# Fitting a minibinder to a phage gp6-like head-tail connector protein

The binder covers a mostly helical surface of the phage gp6-like head-tail connector protein, where nonpolar side chains lie among charged and polar ones. It also reaches neighbouring loops and the target's C-terminal tail. The binder is 64 residues long, and its first helix supplies most of the starting interface, with the second alongside.

Target sequence: MAVLTLEETKQYLRVDSSDEDGFISGLIETGERLCADVARMELSELEAHLPMVRIAVLYAAAYLYEHREQADHGELVQTLRSLLFGIRKEVF

Starting binder sequence: SKETRRKVLLKSNYADALIYLAKGELEKAEENGGNEDYIKRAIKLLEKASDTIKEVIRIIKEDQ

Computed backbone of the complex, before any changes:
């Protein structure tokens, strides 16, 4: 089950047309995968931590929507670490 | 194509983020006496990045 719907993500991005639906769906999927990686979880484990995960995935999707050609990957990852701090699986 | 370019950029950004994250795990390993669990995590992240980069290359080649 998706953490975000396409429609709510489009509302957040203020995108009205369907021209970018495939791209935005890809952003959501990528955001979910990246949040799982940052949290040291499998994708299936993210559902236990809604709504915090929704905020993080939305941030990642929006960041990549705006900065897809010149993303600062350090900034992206560090922000996701902050947003996911309370649920991040620990290694130690 | 425009769709191809977007897919390549998205996957490339994901791979770059994975590499950055892997470097963070390696720093944690160093801070923790070379802890094997952080090293194993970093390797898994780098392997995922490598697989993603291979996908990007395949997509570019198929568009030719």
């Amino acid at each position: 089950m998706a953490v975000l719907t396409l429609e709510e993500t489009k509302q957040y991005l203020r995108v009205d047309s369907s021209d970018e639906d495939g791209f935005i769906s890809g952003l959501i999927e990528t955001g979910e995968r990246l949040c799982a990686d940052v949290a040291r979880m499998e994708l299936s484990e993210l559902e236990a931590h809604l709504p915090m995960v929704r905020i993080a995935v939305l941030y990642a999707a929006a960041y990549l929507y705006e900065h897809r050609e010149q993303a600062d990957h350090g900034e992206l990852v560090q922000t996701l670490r902050s947003l996911l701090f309370g649920i991040r699986k620990e290694v130690f | 194509s425009k769709e191809t370019r977007r897919k390549v950029l998205l996957k490339s950004n994901y791979a770059d983020a994975l590499i950055y994250l892997a470097k963070g795990e390696l720093e944690k390993a160093e801070e923790n006496g070379g802890n094997e669990d952080y090293i194993k995590r970093a390797i898994k992240l780098l392997e995922k990045a490598s697989d993603t980069i291979k996908e990007v290359i395949r997509i570019i080649k198929e568009d030719q």

All structures here are predicted, and all binding changes are computed from them rather than measured. Each mutant carries one or more swaps in the binder and is compared with the working design, the best version up to that point.

## The first helix and the target's tail

What does A17G, in the binder's first helix, do?

Result: The modelled interaction gets much weaker. A17 rests against target L34, whereas the glycine mutant cannot be placed reliably. Losing the methyl group may both remove packing and loosen the helix.

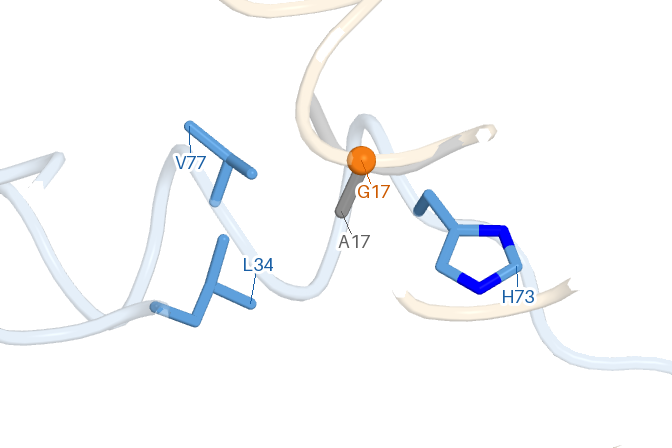
A17G beside target L34, H73 and V77, with the old side chain gray, the new one orange and target residues blue. Only one of the repeated predictions is pictured each time, with dashes for its possible hydrogen bonds; the description keeps to bonds found in a majority of the models.

How does L9F, earlier in that helix, fare?

Result: It is predicted to boost binding and enters the working design. Leucine only grazes target R68 and E69, while phenylalanine lies against target F23, L64 and R68. The ring probably fills this patch better, outweighing losses that include the salt bridge from binder R5 to target E69.

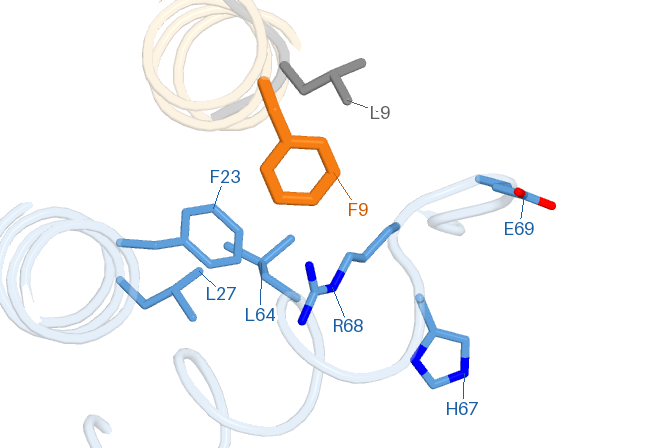
L9F among target F23, L64, R68 and E69.

What follows when D16E lengthens an acidic side chain on the first helix?

Result: By the model, this mutant is far less likely to bind. Both residues touch target H73, but binder R6 loses a hydrogen bond to the backbone of target D19, and binder L45 leaves target D37. The local contact does not explain so large a drop.

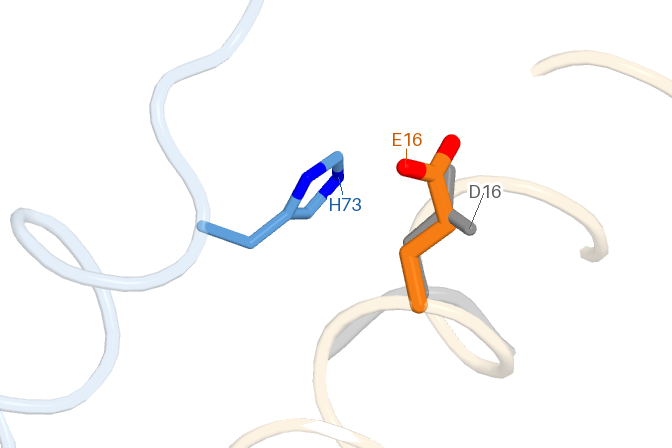
D16E next to target H73.

What about D37N, which removes a charge from the binder's second helix?

Result: The modelled interaction gets stronger, and the swap is kept. Aspartate touches target V91 and F92; asparagine stays against F92 and hydrogen-bonds to its backbone. The amide can donate a hydrogen bond where a charged aspartate cannot, which plausibly suits this tail.

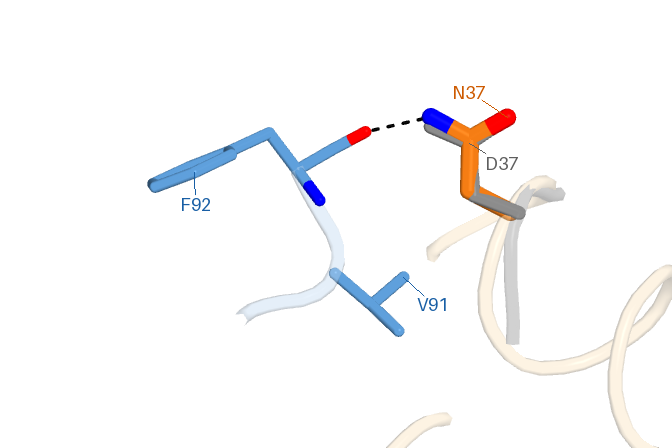
Binder swap D37N beside target V91 and F92.

## Around target F23, L64 and L34

Does the extra hydroxyl of F9Y matter?

Result: It is predicted to diminish binding. Tyrosine keeps the ring's contacts with target F23, L64 and R68 and adds hydrogen bonds to the backbone of target L64 and H67. These may not repay the cost of taking the hydroxyl out of water.

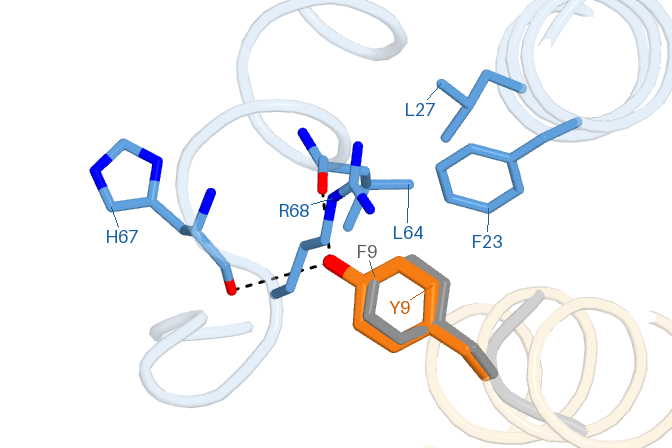
F9Y with target F23, L64, H67 and R68.

How does F9A fare together with K48R on the second helix?

Result: Binding becomes much less likely, by the model. Binder F9 normally covers the patch around target F23 and L64, and binder K48 forms a salt bridge with target D37. The mutant has no dependable placement. Losing the ring is a plausible cause, but neither swap is tested alone.

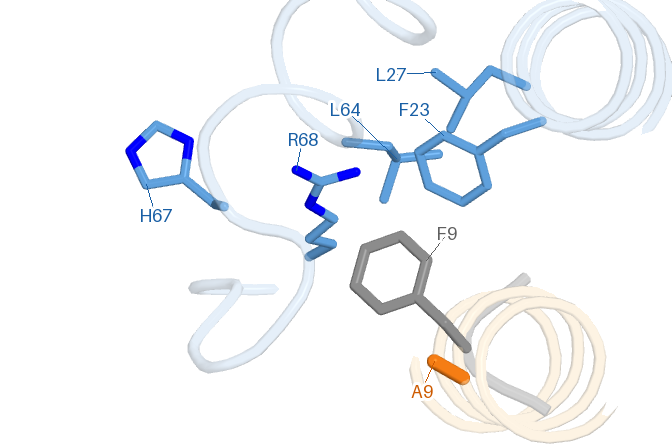
F9A near target F23, L27, L64 and R68.

What happens when L10V shortens the residue next to binder F9?

Result: The modelled interaction weakens. Valine meets target F23, G26 and L27 just as leucine does, and binder F9 even gains contact with target L27. The contacts offer no clear explanation, though valine's shorter reach and poorer fit to helices could contribute.

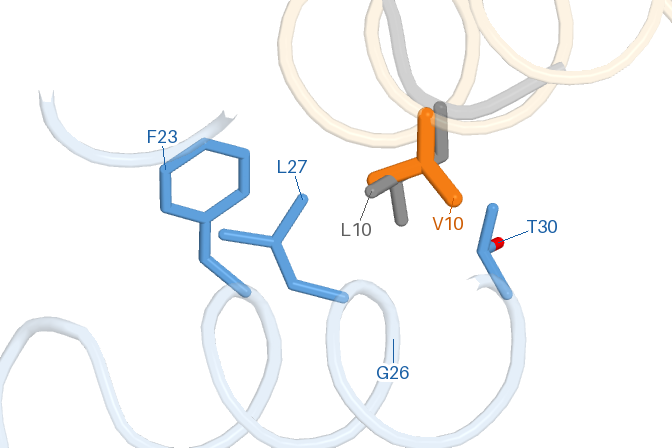
L10V facing target F23, G26, L27 and T30.

What comes of pairing A17L on the first helix with L45A on the second?

Result: The pair is predicted to diminish binding sharply. Binder L17 reaches beyond target L34 to H73 and L76, while A45 gives up leucine's contact with target D37. Binder R6 loses its salt bridge to target E20, and binder F9 leaves target L64. Bulk at position 17 may displace the helix, although either swap could be responsible.

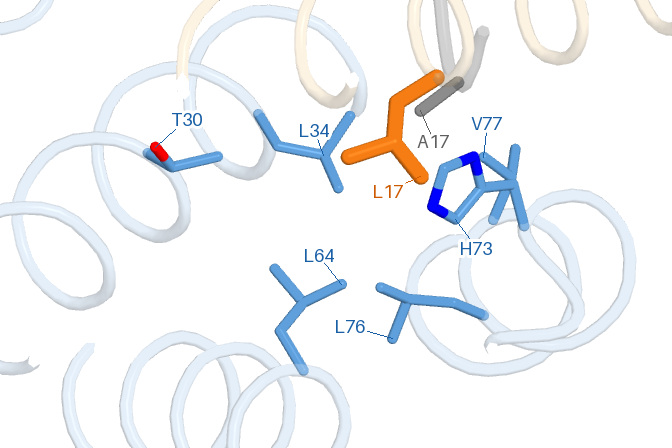
A17L among target L34, H73, L76 and V77.

## From target D37 along the first helix

What is the effect of L18F, on the first helix, with N35D in a binder loop?

Result: The modelled interaction is far weaker. Beforehand, binder L18 leans on target D37 and binder N35 just brushes target F92; afterwards, the bound arrangement is uncertain. The larger ring could crowd the interface, or the new charge could disturb the tail contact.

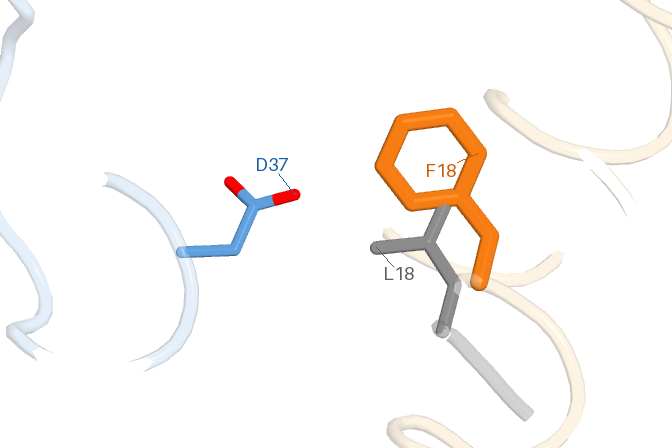
L18F beside target D37.

How do two lysines on the first helix, R6K and N13K, change things?

Result: This mutant is much less likely to bind, by the model. K6 still touches target F23 but lacks arginine's salt bridge to target E20. K13 keeps target L64 and reaches target A71, losing asparagine's hydrogen bond to target H73. Binder F9 also parts from target L64. The missing polar links may matter, but their effects cannot be separated.

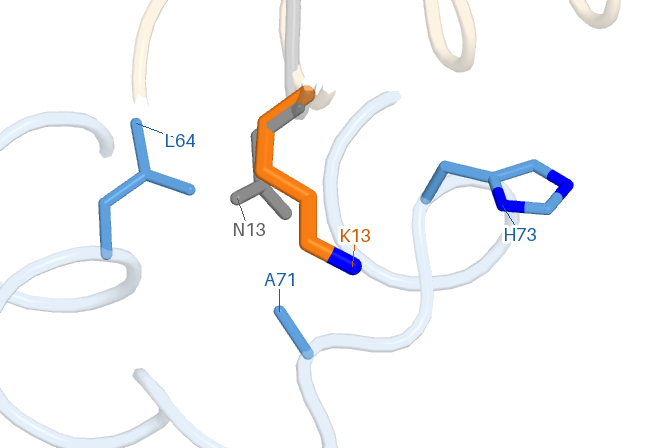
N13K with target L64, A71 and H73.

What does a larger ring, Y14W, do midway along the first helix?

Result: Predicted binding is greatly diminished, and the mutant finds no convincing position. Y14 lies across target T30, R33 and L34 and hydrogen-bonds to target D37. Tryptophan is bulkier and has no hydroxyl, so it probably cannot reproduce that combination.

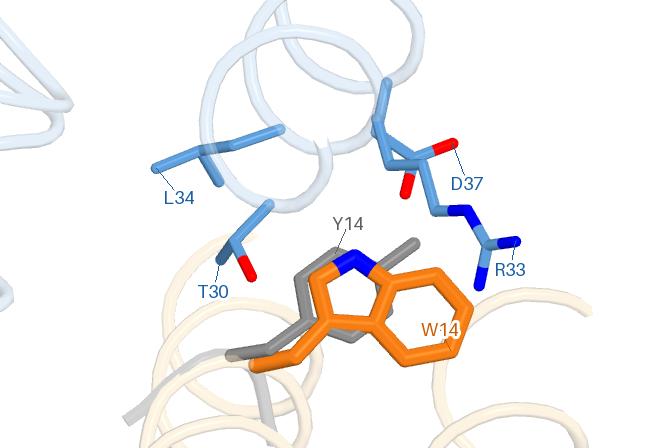
Y14W against target T30, R33, L34 and D37.

How do R6V and L10F, one helical turn apart, fare together?

Result: The modelled interaction gets weaker. V6 retains target F23 without the salt bridge to target E20, and F10 meets the same target residues as leucine. Farther along, binder Y20 trades target V77 and Q78, including a hydrogen bond, for target H73. This suggests a shift in how the helix sits, which either swap might cause.

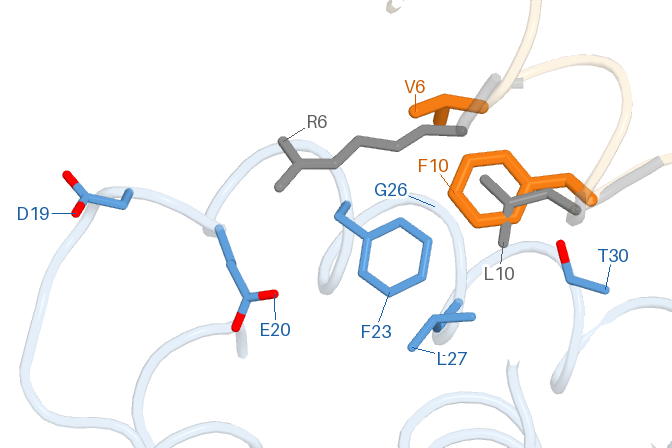
L10F and R6V near target E20, F23, G26 and L27.

## The flanks and centre of the interface

What happens with F9W on the first helix and R41Y on the second?

Result: Predicted binding is essentially unchanged, so the working design stays. W9 keeps phenylalanine's partners and adds a hydrogen bond to the backbone of target R68. Like arginine, Y41 bonds to the backbone of target D37 and touches target R40, but without the like charge. Binder K44 gains a salt bridge to target E42, while binder Y20 loses packing against target Q78. Both swaps may be tolerated, or their effects may cancel.

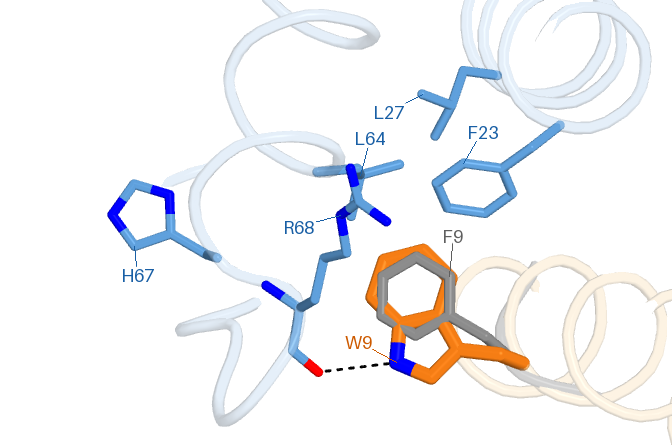
F9W among target F23, L64, H67 and R68.

What does Y38E, an acid in place of a ring on the second helix, do?

Result: By the model, binding is far less likely. Tyrosine rests on target V91, whereas glutamate finds no lasting partner. Binder R41 and L45 also lose their links to target D37, suggesting that the ring helps seat the second helix.

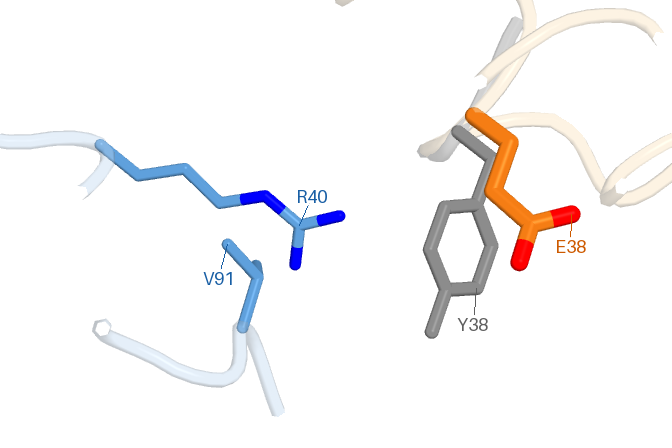
Y38E near target R40 and V91.

How does the first helix respond to the polar swap A17N?

Result: The modelled interaction weakens greatly. Asparagine touches target I55 instead of alanine's partner, target L34, and binder N13 loses its hydrogen bond to target H73. The binder appears to move, perhaps because the amide fits poorly in a tight, nonpolar spot.

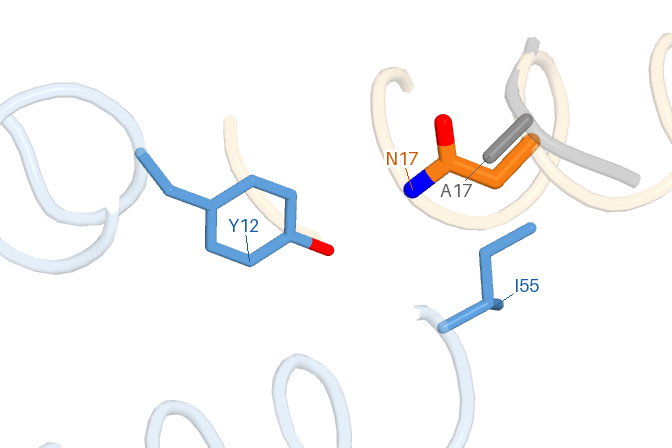
A17N with target Y12 and I55, the old binder laid onto the new pose.

What about R6W and K28M, toward opposite ends of the first helix?

Result: Together they are predicted to boost binding, and both join the working design. W6 lies against target G22 and F23, giving up arginine's salt bridge to target E20 but also removing a positive charge near target R68. Glycine leaves room for a flat ring, which may explain the gain. Binder position 28 makes no consistent target contact with either residue, yet an indirect contribution remains possible.

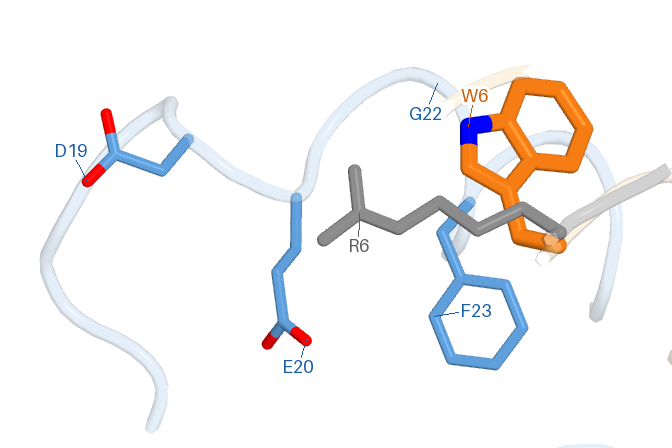
R6W beside target D19, E20, G22 and F23.

With binder W6 and M28 in place, what does A17N do?

Result: The modelled interaction gets weaker, though the drop is smaller than before. Asparagine now stays on target L34 and reaches target V77. The hydrogen bond to target H73 passes from binder N13 to binder D16, and binder Y14 loses target T30. Accommodating the amide again seems to disturb its neighbours.

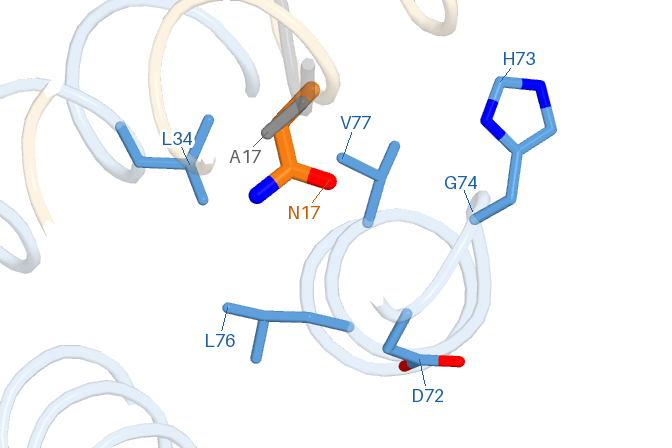
A17N among target L34, H73 and V77.

What follows when L18K adds a positive charge to the first helix?

Result: The mutant is much less likely to bind, by the model. Lysine turns leucine's contact with target D37 into a salt bridge, but binder A17 comes away from target L34. The charge pair apparently cannot replace the fit that leucine provides.

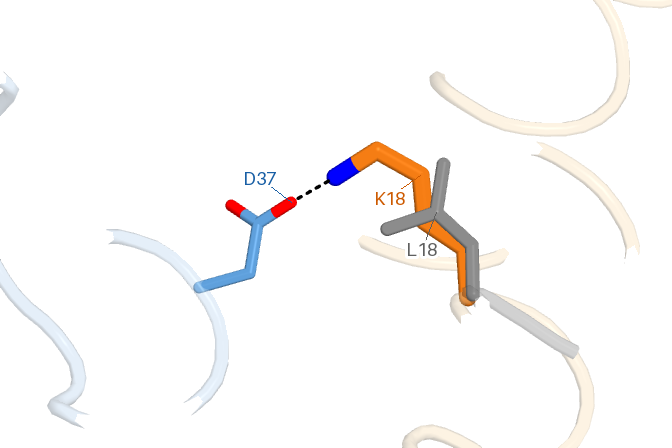
L18K next to target D37.

## The whole interface

The best design carries R6W, L9F, K28M and D37N. Its modelled interaction is far stronger than that of the starting binder, and its interface is predicted with confidence.

Final binder sequence: SKETRWKVFLKSNYADALIYLAKGELEMAEENGGNENYIKRAIKLLEKASDTIKEVIRIIKEDQ

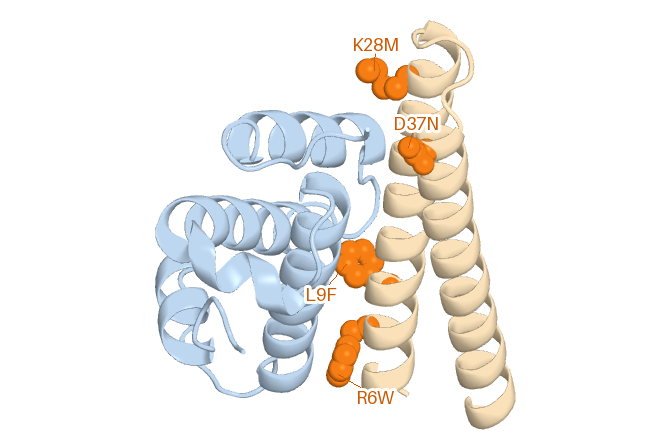
The final complex, with the target pale blue, the binder pale orange and side chains that differ from the start as orange spheres.

Near the start of the binder's first helix, the predictions favor nonpolar coverage around target F23: phenylalanine at 9, leucine at 10 and tryptophan at 6, the last tested only alongside M28. Tyrosine at 9 and valine at 10 both diminish predicted binding.

In the centre, they favor a close fit: binder Y14 for its ring and hydroxyl, the short acid D16 beside target H73, little A17 against target L34, and nonpolar L18 beside target D37. Binder N13 and Y20 supply hydrogen bonds to target H73 and Q78, though neither is varied alone. On the second helix, the predictions favor a neutral amide at binder position 37 and an aromatic ring at 38 against the target's tail.

The model argues against glycine or asparagine at binder position 17, tryptophan at 14, glutamate at 16 or 38, and lysine at 18. It also cautions against choosing a side chain only for an extra hydrogen bond or salt bridge, since F9Y and L18K add such links and still weaken the modelled interaction.